Substitutions in an antibody Fv against a Dehalobacter protein

The target is a colicin D immunity protein domain-containing protein from an unclassified Dehalobacter, possibly just one domain of it: MSRDEIIAIFVGLLKKYIFEGVDRYEIVDELIEKIDINEIYSSDDFVISDCFYAIKHLTEDKYETSINELKYFLECFEGLREYNLEEKNNVITQK

The starting Fv, with heavy (HC) and light (LC) chains each numbered sequentially: VH: EVQLVESGGGLVQPGGSLRLSCAASGFTFSRASIHWVRQAPGKGLEWVASIVPKSGSTYYADSVKGRFTISADTSKNTAYLQMNSLRAEDTAVYYCARFDFLSTTKALDYWGQGTLVTVSS VL: DIQMTQSPSSLSASVGDRVTITCRASQSINSRLAWYQQKPGKAPKLLIYSASNLQSGVPSRFSGSRSGTDFTLTISSLQPEDFATYYCQQSYGLPWTFGQGTKVEIK

Predicted structure:
Amino acid sequence: MSRDEIIAIFVGLLKKYIFEGVDRYEIVDELIEKIDINEIYSSDDFVISDCFYAIKHLTEDKYETSINELKYFLECFEGLREYNLEEKNNVITQK
Amino acid sequence: EVQLVESGGGLVQPGGSLRLSCAASGFTFSRASIHWVRQAPGKGLEWVASIVPKSGSTYYADSVKGRFTISADTSKNTAYLQMNSLRAEDTAVYYCARFDFLSTTKALDYWGQGTLVTVSS
Amino acid sequence: DIQMTQSPSSLSASVGDRVTITCRASQSINSRLAWYQQKPGKAPKLLIYSASNLQSGVPSRFSGSRSGTDFTLTISSLQPEDFATYYCQQSYGLPWTFGQGTKVEIK
């Protein structure tokens, strides 16, 4: 699976959660169905692994991913923002 | 040839509504994002709103959130800006512009001619 | 929000002069900076993308450069058709923001 195909899956899932109100458990189920974790490990792109675990953590009570982090990823994948880990963390924590 | 044509501008009273259209041709609408940028008379450029037609994602400047709605009809290759609760400060020429996020350009490479919106009593 | 501070706000120059316009970002934006030319009554036209890349169809007398958060648009030999207002714009993050513009007048 190419990097672009993985990103397309992420964008679809982010849209479903952010704009369509799809339940977080359905989102994570679709993520794991569509993306083999071994493809994440073989990726040299930290944005890919960071986004995968951000979506996966939607169903983890203690470390549930905020909607602000998911919106940040969507902007990056749509080319409207450039990814930077420190800036992402600042956006998430400054609420 | 890539072309963007705005329409729907005009004179409207404060509190009124207008719907702008941005008709696109010469490119695949689903491979781009469409952005509205406005310019008040004698002033600079201000980004207003964006839509990514493929995903349906929409984005708004704080100054227009809750009042403006951007949408797209991919079958007509057209984006729209519904402007409600208009204020005098919304008076501007409204441009639509293309951003091809699949290319390395990462800039607004094609612009329409603009359509004037005047909000006045 | 990322502020783009453009200077000068206006300048006058003769045909053939070298013209330099600068734009400073309030934070790092990498090379996510574009330059636009706008003539009176017309839409902006893309000149430079990604700080230094010349858009297709733009004359080679236009160039862009970056040093940290400082960006420069250079016109190596000003022509009469270069009378316009020039804007920089960052695409590093929303809201996308523009410099306030530099009006170039031909003497």

All structures and binding effects here are computed by a model, not measured.

What happens on changing HC serine 55 to arginine? Binding is predicted to weaken sharply, so the starting design remains the incumbent. HC Ser55, in CDR-H2, hydrogen bonds to the target's Glu78, whereas the arginine design cannot be placed on the target with confidence. Arginine might seem a natural partner for glutamate, but it is probably too long to reproduce the serine's close contact.

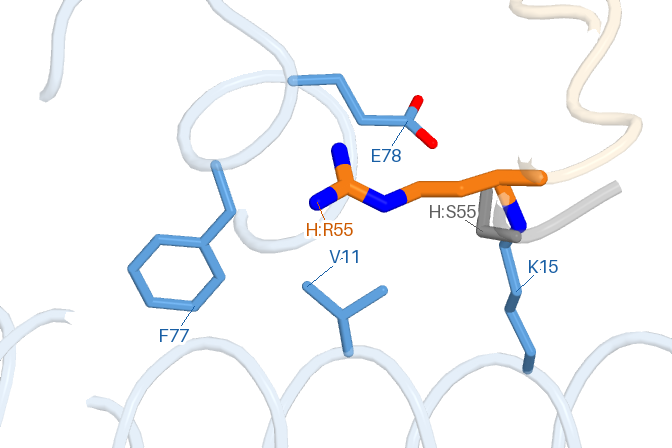
HC serine 55 to arginine beside target Lys15 and Glu78, with the old side chain gray, the new one orange and target residues blue. Each close-up shows one of several predicted models, with close polar atoms joined by dashes; the description keeps to bonds found in a majority of the models.

How does HC serine 33 to alanine fare? This design is far less likely to bind, by the model, and is dropped. HC Ser33, in CDR-H1, only grazes the target's Leu80, and with alanine no reliable complex emerges. So faint a contact does not explain the cost of removing a hydroxyl.

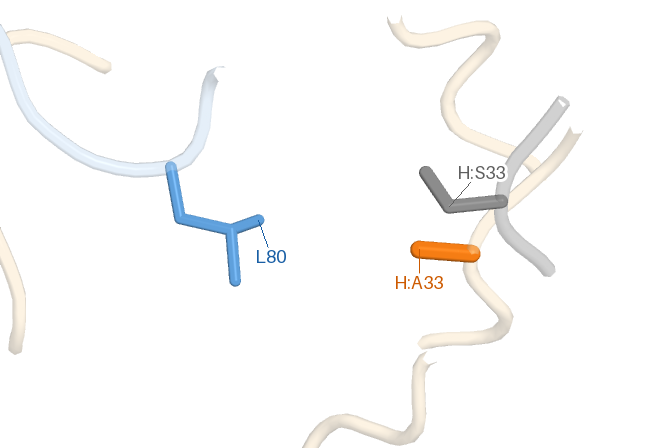
HC serine 33 to alanine, with target Leu80.

What about HC threonine 104 to glycine together with LC tryptophan 96 to tyrosine? The pair is computed to be highly unfavorable. HC Thr104, in CDR-H3, has no lasting contact with the target, but LC Trp96, in CDR-L3, lies against target Leu80 and hydrogen bonds to its backbone. The new binding geometry is uncertain. Tyrosine may be unable to replace the indole NH, or glycine may loosen CDR-H3.

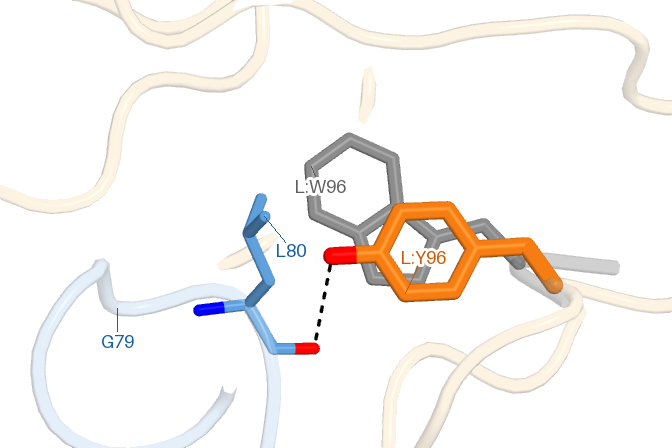
LC tryptophan 96 to tyrosine, with target Gly79 and Leu80.

What follows from HC serine 55 to proline with LC leucine 94 to isoleucine? Together they are predicted to strengthen binding, and this design becomes the incumbent. HC Pro55 gives up the serine's bond to target Glu78 but rests against target Lys15 and Glu20, and its backbone hydrogen bonds to that lysine, as does the backbone of HC Val52. In CDR-L3, LC Ile94 keeps the leucine's contact with target Leu80, reaches target Glu75, and adds backbone hydrogen bonds to target Leu80 and Arg81.

These gains appear to outweigh losses elsewhere: HC Phe99 leaves target Leu80, and LC Gln27 no longer bonds to target Glu87. Both new residues restrict backbone motion and may steady their loops, but neither can be credited alone.

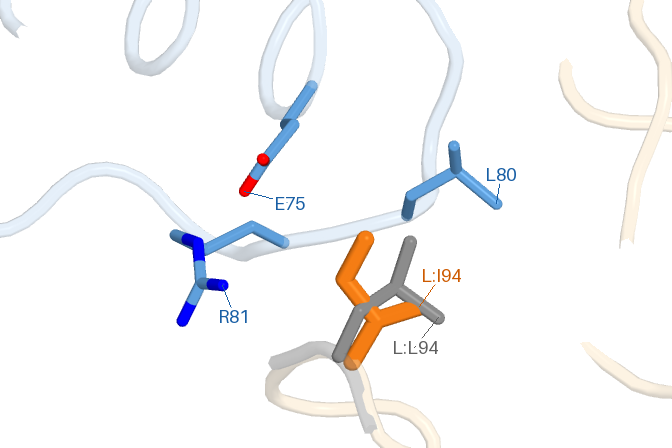
LC leucine 94 to isoleucine, with target Glu75, Leu80 and Arg81.

How does the new incumbent respond to HC histidine 35 to tryptophan? The substitution is predicted to be severely damaging. HC His35, in CDR-H1, just brushes target Leu80, and the tryptophan design has no dependable placement. This position usually lies close to where the two chains meet, so a larger ring could disturb the floor of the binding site.

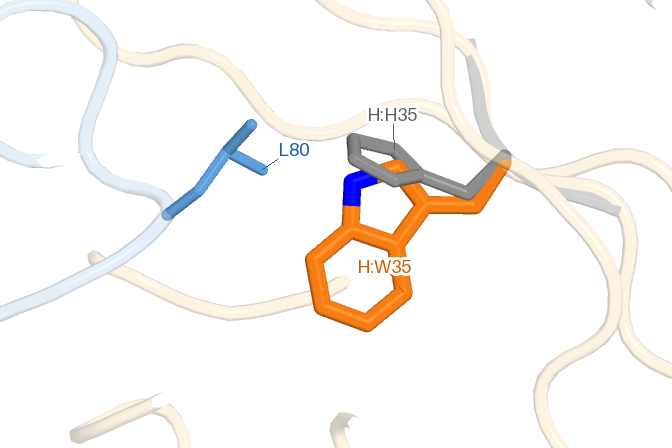
HC histidine 35 to tryptophan, overlaid on the incumbent's pose near target Leu80.

What is the effect of HC serine 57 to glutamine? By the model, binding becomes much less likely. HC Ser57, in CDR-H2, sits against target Phe19 while hydrogen bonding to target Glu78. With glutamine the model cannot settle on a complex. An amide can donate a hydrogen bond too, but here it probably extends too far.

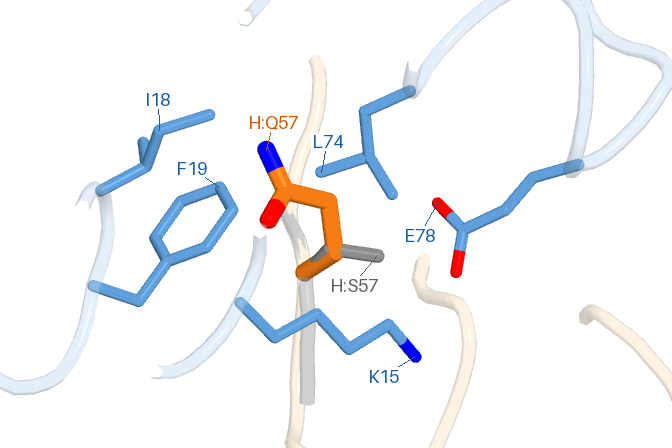
HC serine 57 to glutamine, overlaid on the incumbent's pose near target Phe19 and Glu78.

What comes of LC glycine 93 to histidine with LC isoleucine 94 to valine? The combination is computed to be strongly unfavorable. LC His93 leans on target Arg81, which the glycine hardly reached. LC Val94 retains its contact and backbone bond with target Leu80 but loses those with target Glu75 and Arg81. Meanwhile HC Pro55 replaces HC Ser57 against target Phe19, and HC Val52 loses its bond to target Lys15. Valine may be too short, or histidine may reshape a turn that needs glycine's flexibility.

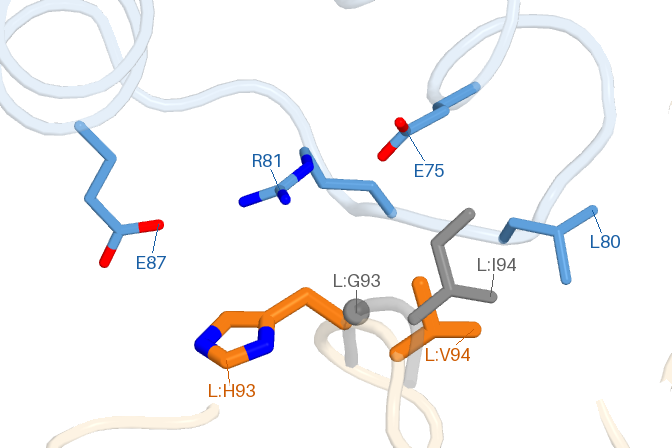
LC glycine 93 to histidine and isoleucine 94 to valine, with target Glu75, Leu80 and Arg81.

And HC serine 57 to alanine? This is predicted to weaken binding greatly. HC Ala57 still meets target Phe19 but has no hydroxyl for target Glu78, and HC Tyr59 loses its own bond to that glutamate. The backbone bonding to target Lys15 shifts from HC Val52 and Pro55 to HC Lys54, while the proline gains contact with target Phe19. Taken with the glutamine result, this suggests that HC position 57 needs a side chain that is both short and able to donate a hydrogen bond.

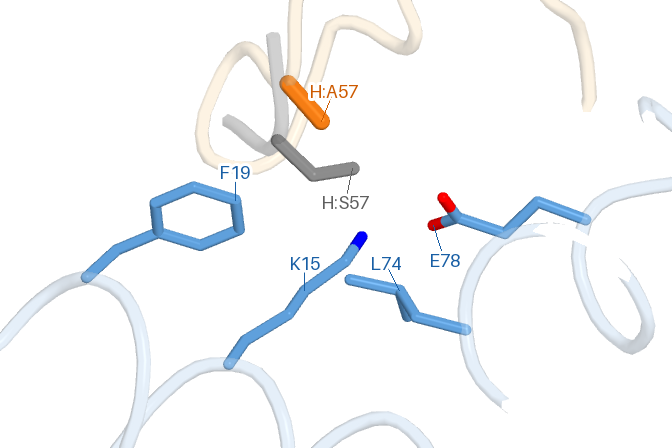
HC serine 57 to alanine, with target Lys15, Phe19 and Glu78.

What does HC serine 50 to tyrosine do? The model makes this design far less likely to bind. HC Ser50, in CDR-H2, has no consistent target contact, whereas the tyrosine reaches target Leu80. HC Pro55 also gains target Phe19, and LC Ile94 settles against target Arg81. However, HC Val52 and Pro55 lose their backbone bonds to target Lys15, and HC Tyr59 parts from target Glu75. The ring seems to gain its contact by nudging the target out of a better fit.

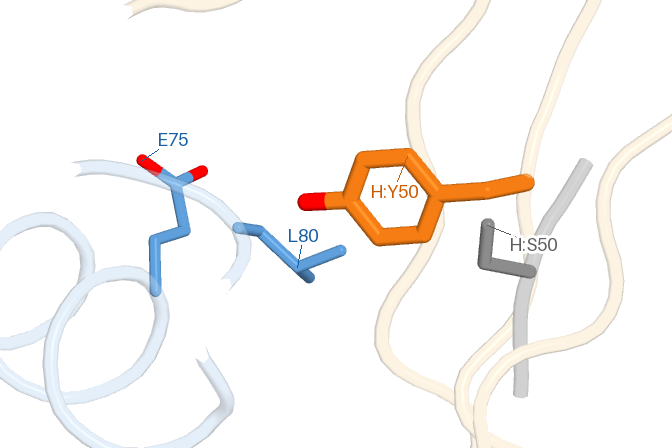
HC serine 50 to tyrosine, with target Glu75 and Leu80.

Consider HC proline 55 to lysine with LC isoleucine 94 to tyrosine: what is the result? The pair is predicted to be very damaging. In the incumbent, the proline contacts target Lys15 and Glu20, and the isoleucine contacts target Glu75, Leu80 and Arg81. No trustworthy arrangement is found for their replacements. Lysine, like arginine earlier, would bring a long, positive side chain near target Lys15, though the bulky tyrosine could also be responsible.

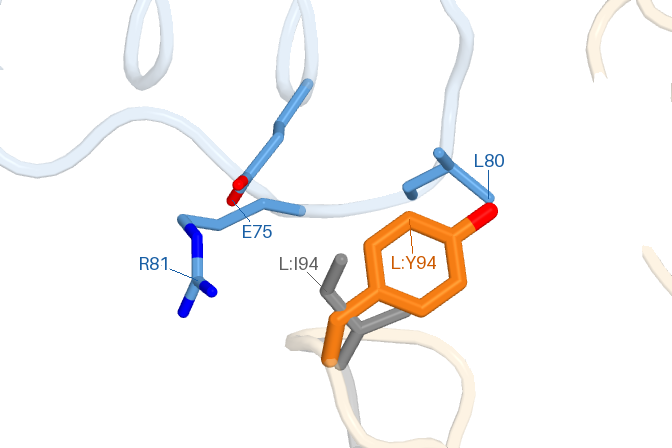
LC isoleucine 94 to tyrosine, overlaid on the incumbent's pose near target Glu75, Leu80 and Arg81.

What about HC proline 55 to valine? It is predicted to be advantageous, and this design takes over as the incumbent. HC Val55 stays against target Lys15 and trades target Glu20 for the hydrophobic Phe19 and Leu74. The backbone bond to target Lys15 now comes from HC Lys54 instead of HC positions 52 and 55. A compact, nonpolar side chain apparently suits this patch on the target's helices better than proline's ring, a small hydroxyl or a long, charged chain.

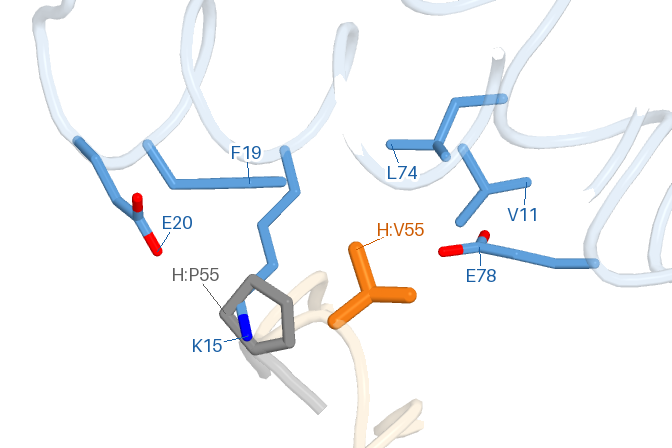
HC proline 55 to valine, with target Lys15, Phe19, Glu20 and Leu74.

How does HC histidine 35 to tyrosine fare alongside HC phenylalanine 99 to tyrosine? Predicted binding falls steeply, and the geometry of the complex is left in doubt. The histidine lightly touches target Leu80, and the phenylalanine, in CDR-H3, covers target Gly79. Both substitutions add bulk and a hydroxyl beside this target loop, so either might crowd it.

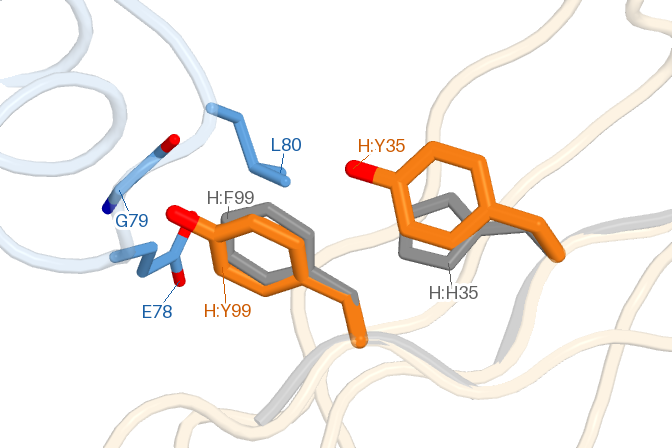
HC histidine 35 and phenylalanine 99, each changed to tyrosine, overlaid on the incumbent's pose near target Gly79 and Leu80.

What happens with HC lysine 54 to glutamate and LC arginine 32 to valine? The model rates binding as much less likely and offers no credible complex. HC Lys54 bonds through its backbone to target Lys15, while LC Arg32, in CDR-L1, bonds to the backbone of target Gly79. Valine's side chain cannot make that bond. The pair also removes positive charge from an antibody facing an acidic target, so the cause could lie in either chain.

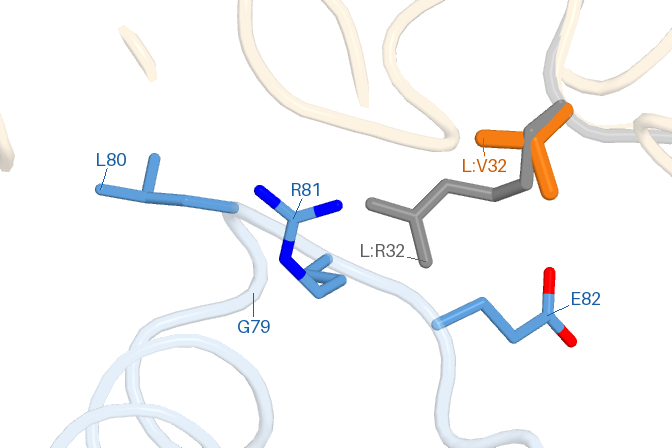
LC arginine 32 to valine, overlaid on the incumbent's pose near target Gly79 and Glu82.

What of LC asparagine 30 to aspartate? It is computed to be deeply unfavorable. LC Asn30, in CDR-L1, lies against target Glu82 and hydrogen bonds to it, whereas the aspartate design finds no convincing fit. The shape is nearly unchanged, so the likely cause is that a hydrogen bond donor becomes a negative charge facing another.

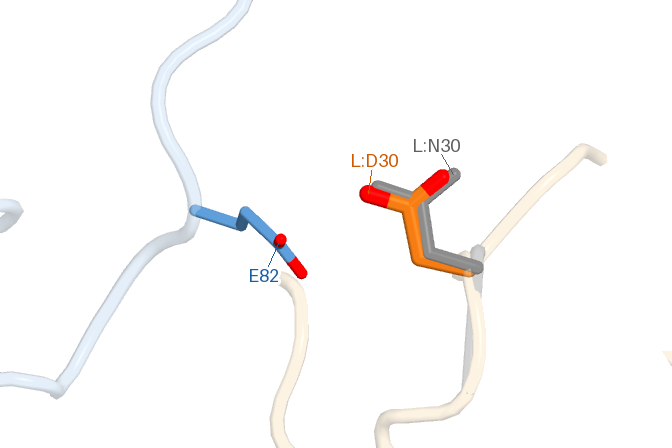
LC asparagine 30 to aspartate, overlaid on the incumbent's pose near target Glu82.

How does the model judge HC phenylalanine 99 to leucine with LC tyrosine 92 to arginine? It predicts much weaker binding, with no well-defined placement. HC Phe99 offers a flat face to target Gly79. LC Tyr92, in CDR-L3, rests against target Glu82 and Glu87, bonding backbone to backbone with the former and also hydrogen bonding to the latter. Arginine's charge ought to suit those glutamates, but the loss of either aromatic ring may matter more.

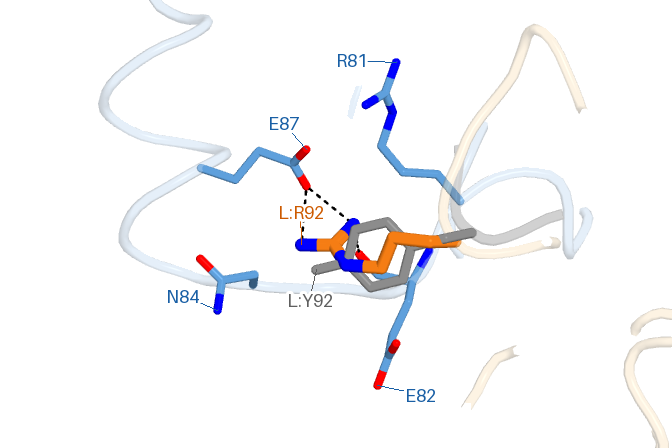
LC tyrosine 92 to arginine, with target Glu82 and Glu87.

What results from HC histidine 35 to phenylalanine with HC tyrosine 59 to histidine? The design is predicted to be badly impaired, and its position on the target is unresolved. HC Tyr59, in CDR-H2, spans target Glu75 and Leu80 and hydrogen bonds to target Glu78, a reach histidine probably lacks. Yet phenylalanine is another larger ring replacing HC His35 at the edge of target Leu80, so the blame cannot be assigned.

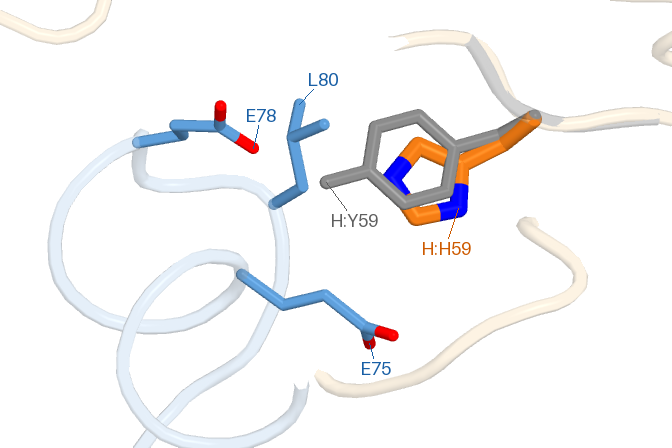
HC tyrosine 59 to histidine, overlaid on the incumbent's pose near target Glu75, Glu78 and Leu80.

What is the outcome of HC lysine 54 to glutamate with LC tyrosine 92 to leucine? The pair is computed to be very unfavorable and yields no reliable structure. Leucine lacks the ring and hydroxyl that LC Tyr92 presents to target Glu82 and Glu87. Glutamate could in principle keep the backbone bond to target Lys15, but it reverses the charge. Neither substitution is tested alone, so their shares are unknown.

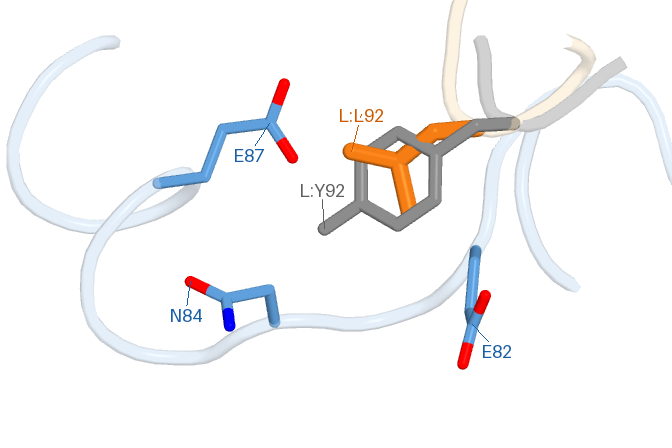
LC tyrosine 92 to leucine, with target Glu82, Asn84 and Glu87.

The best design overall carries HC serine 55 to valine and LC leucine 94 to isoleucine. It has a confidently modelled interface and is far more likely to bind than the starting design, by the model.

Its sequence is: VH: EVQLVESGGGLVQPGGSLRLSCAASGFTFSRASIHWVRQAPGKGLEWVASIVPKVGSTYYADSVKGRFTISADTSKNTAYLQMNSLRAEDTAVYYCARFDFLSTTKALDYWGQGTLVTVSS VL: DIQMTQSPSSLSASVGDRVTITCRASQSINSRLAWYQQKPGKAPKLLIYSASNLQSGVPSRFSGSRSGTDFTLTISSLQPEDFATYYCQQSYGIPWTFGQGTKVEIK

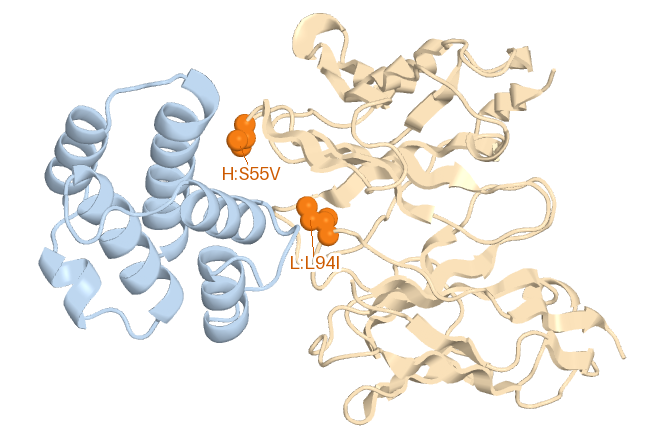
The whole final complex, with the target pale blue, the antibody pale orange and side chains that differ from the start as orange spheres.

On the target's helices, the predictions favor a compact hydrophobe at HC 55 against Lys15, Phe19 and Leu74. They also favor hydroxyls at the reach of HC Ser57 and Tyr59 for target Glu78, which HC Val52 and Phe101 flank. Along the target's loop, Leu80 is held by LC Trp96, HC Tyr59 and the backbone of LC Ile94, while Gly79 meets HC Phe99 and LC Arg32. Target Glu82 and Glu87 appear to suit the neutral hydrogen bond donors LC Asn30 and Tyr92. Of these antibody positions, only HC 55, HC 57 and LC 30 are tested singly, so the other preferences are less certain.

The predictions argue against long, positive side chains at HC 55, negative charge at LC 30, lengthening or removing the polar group of HC Ser57, and large rings at HC 35 or 50. They also favor keeping HC Ser33, despite its slight contact. This target appears to want closely fitted side chains and well-placed hydrogen bonds more than added bulk or charge.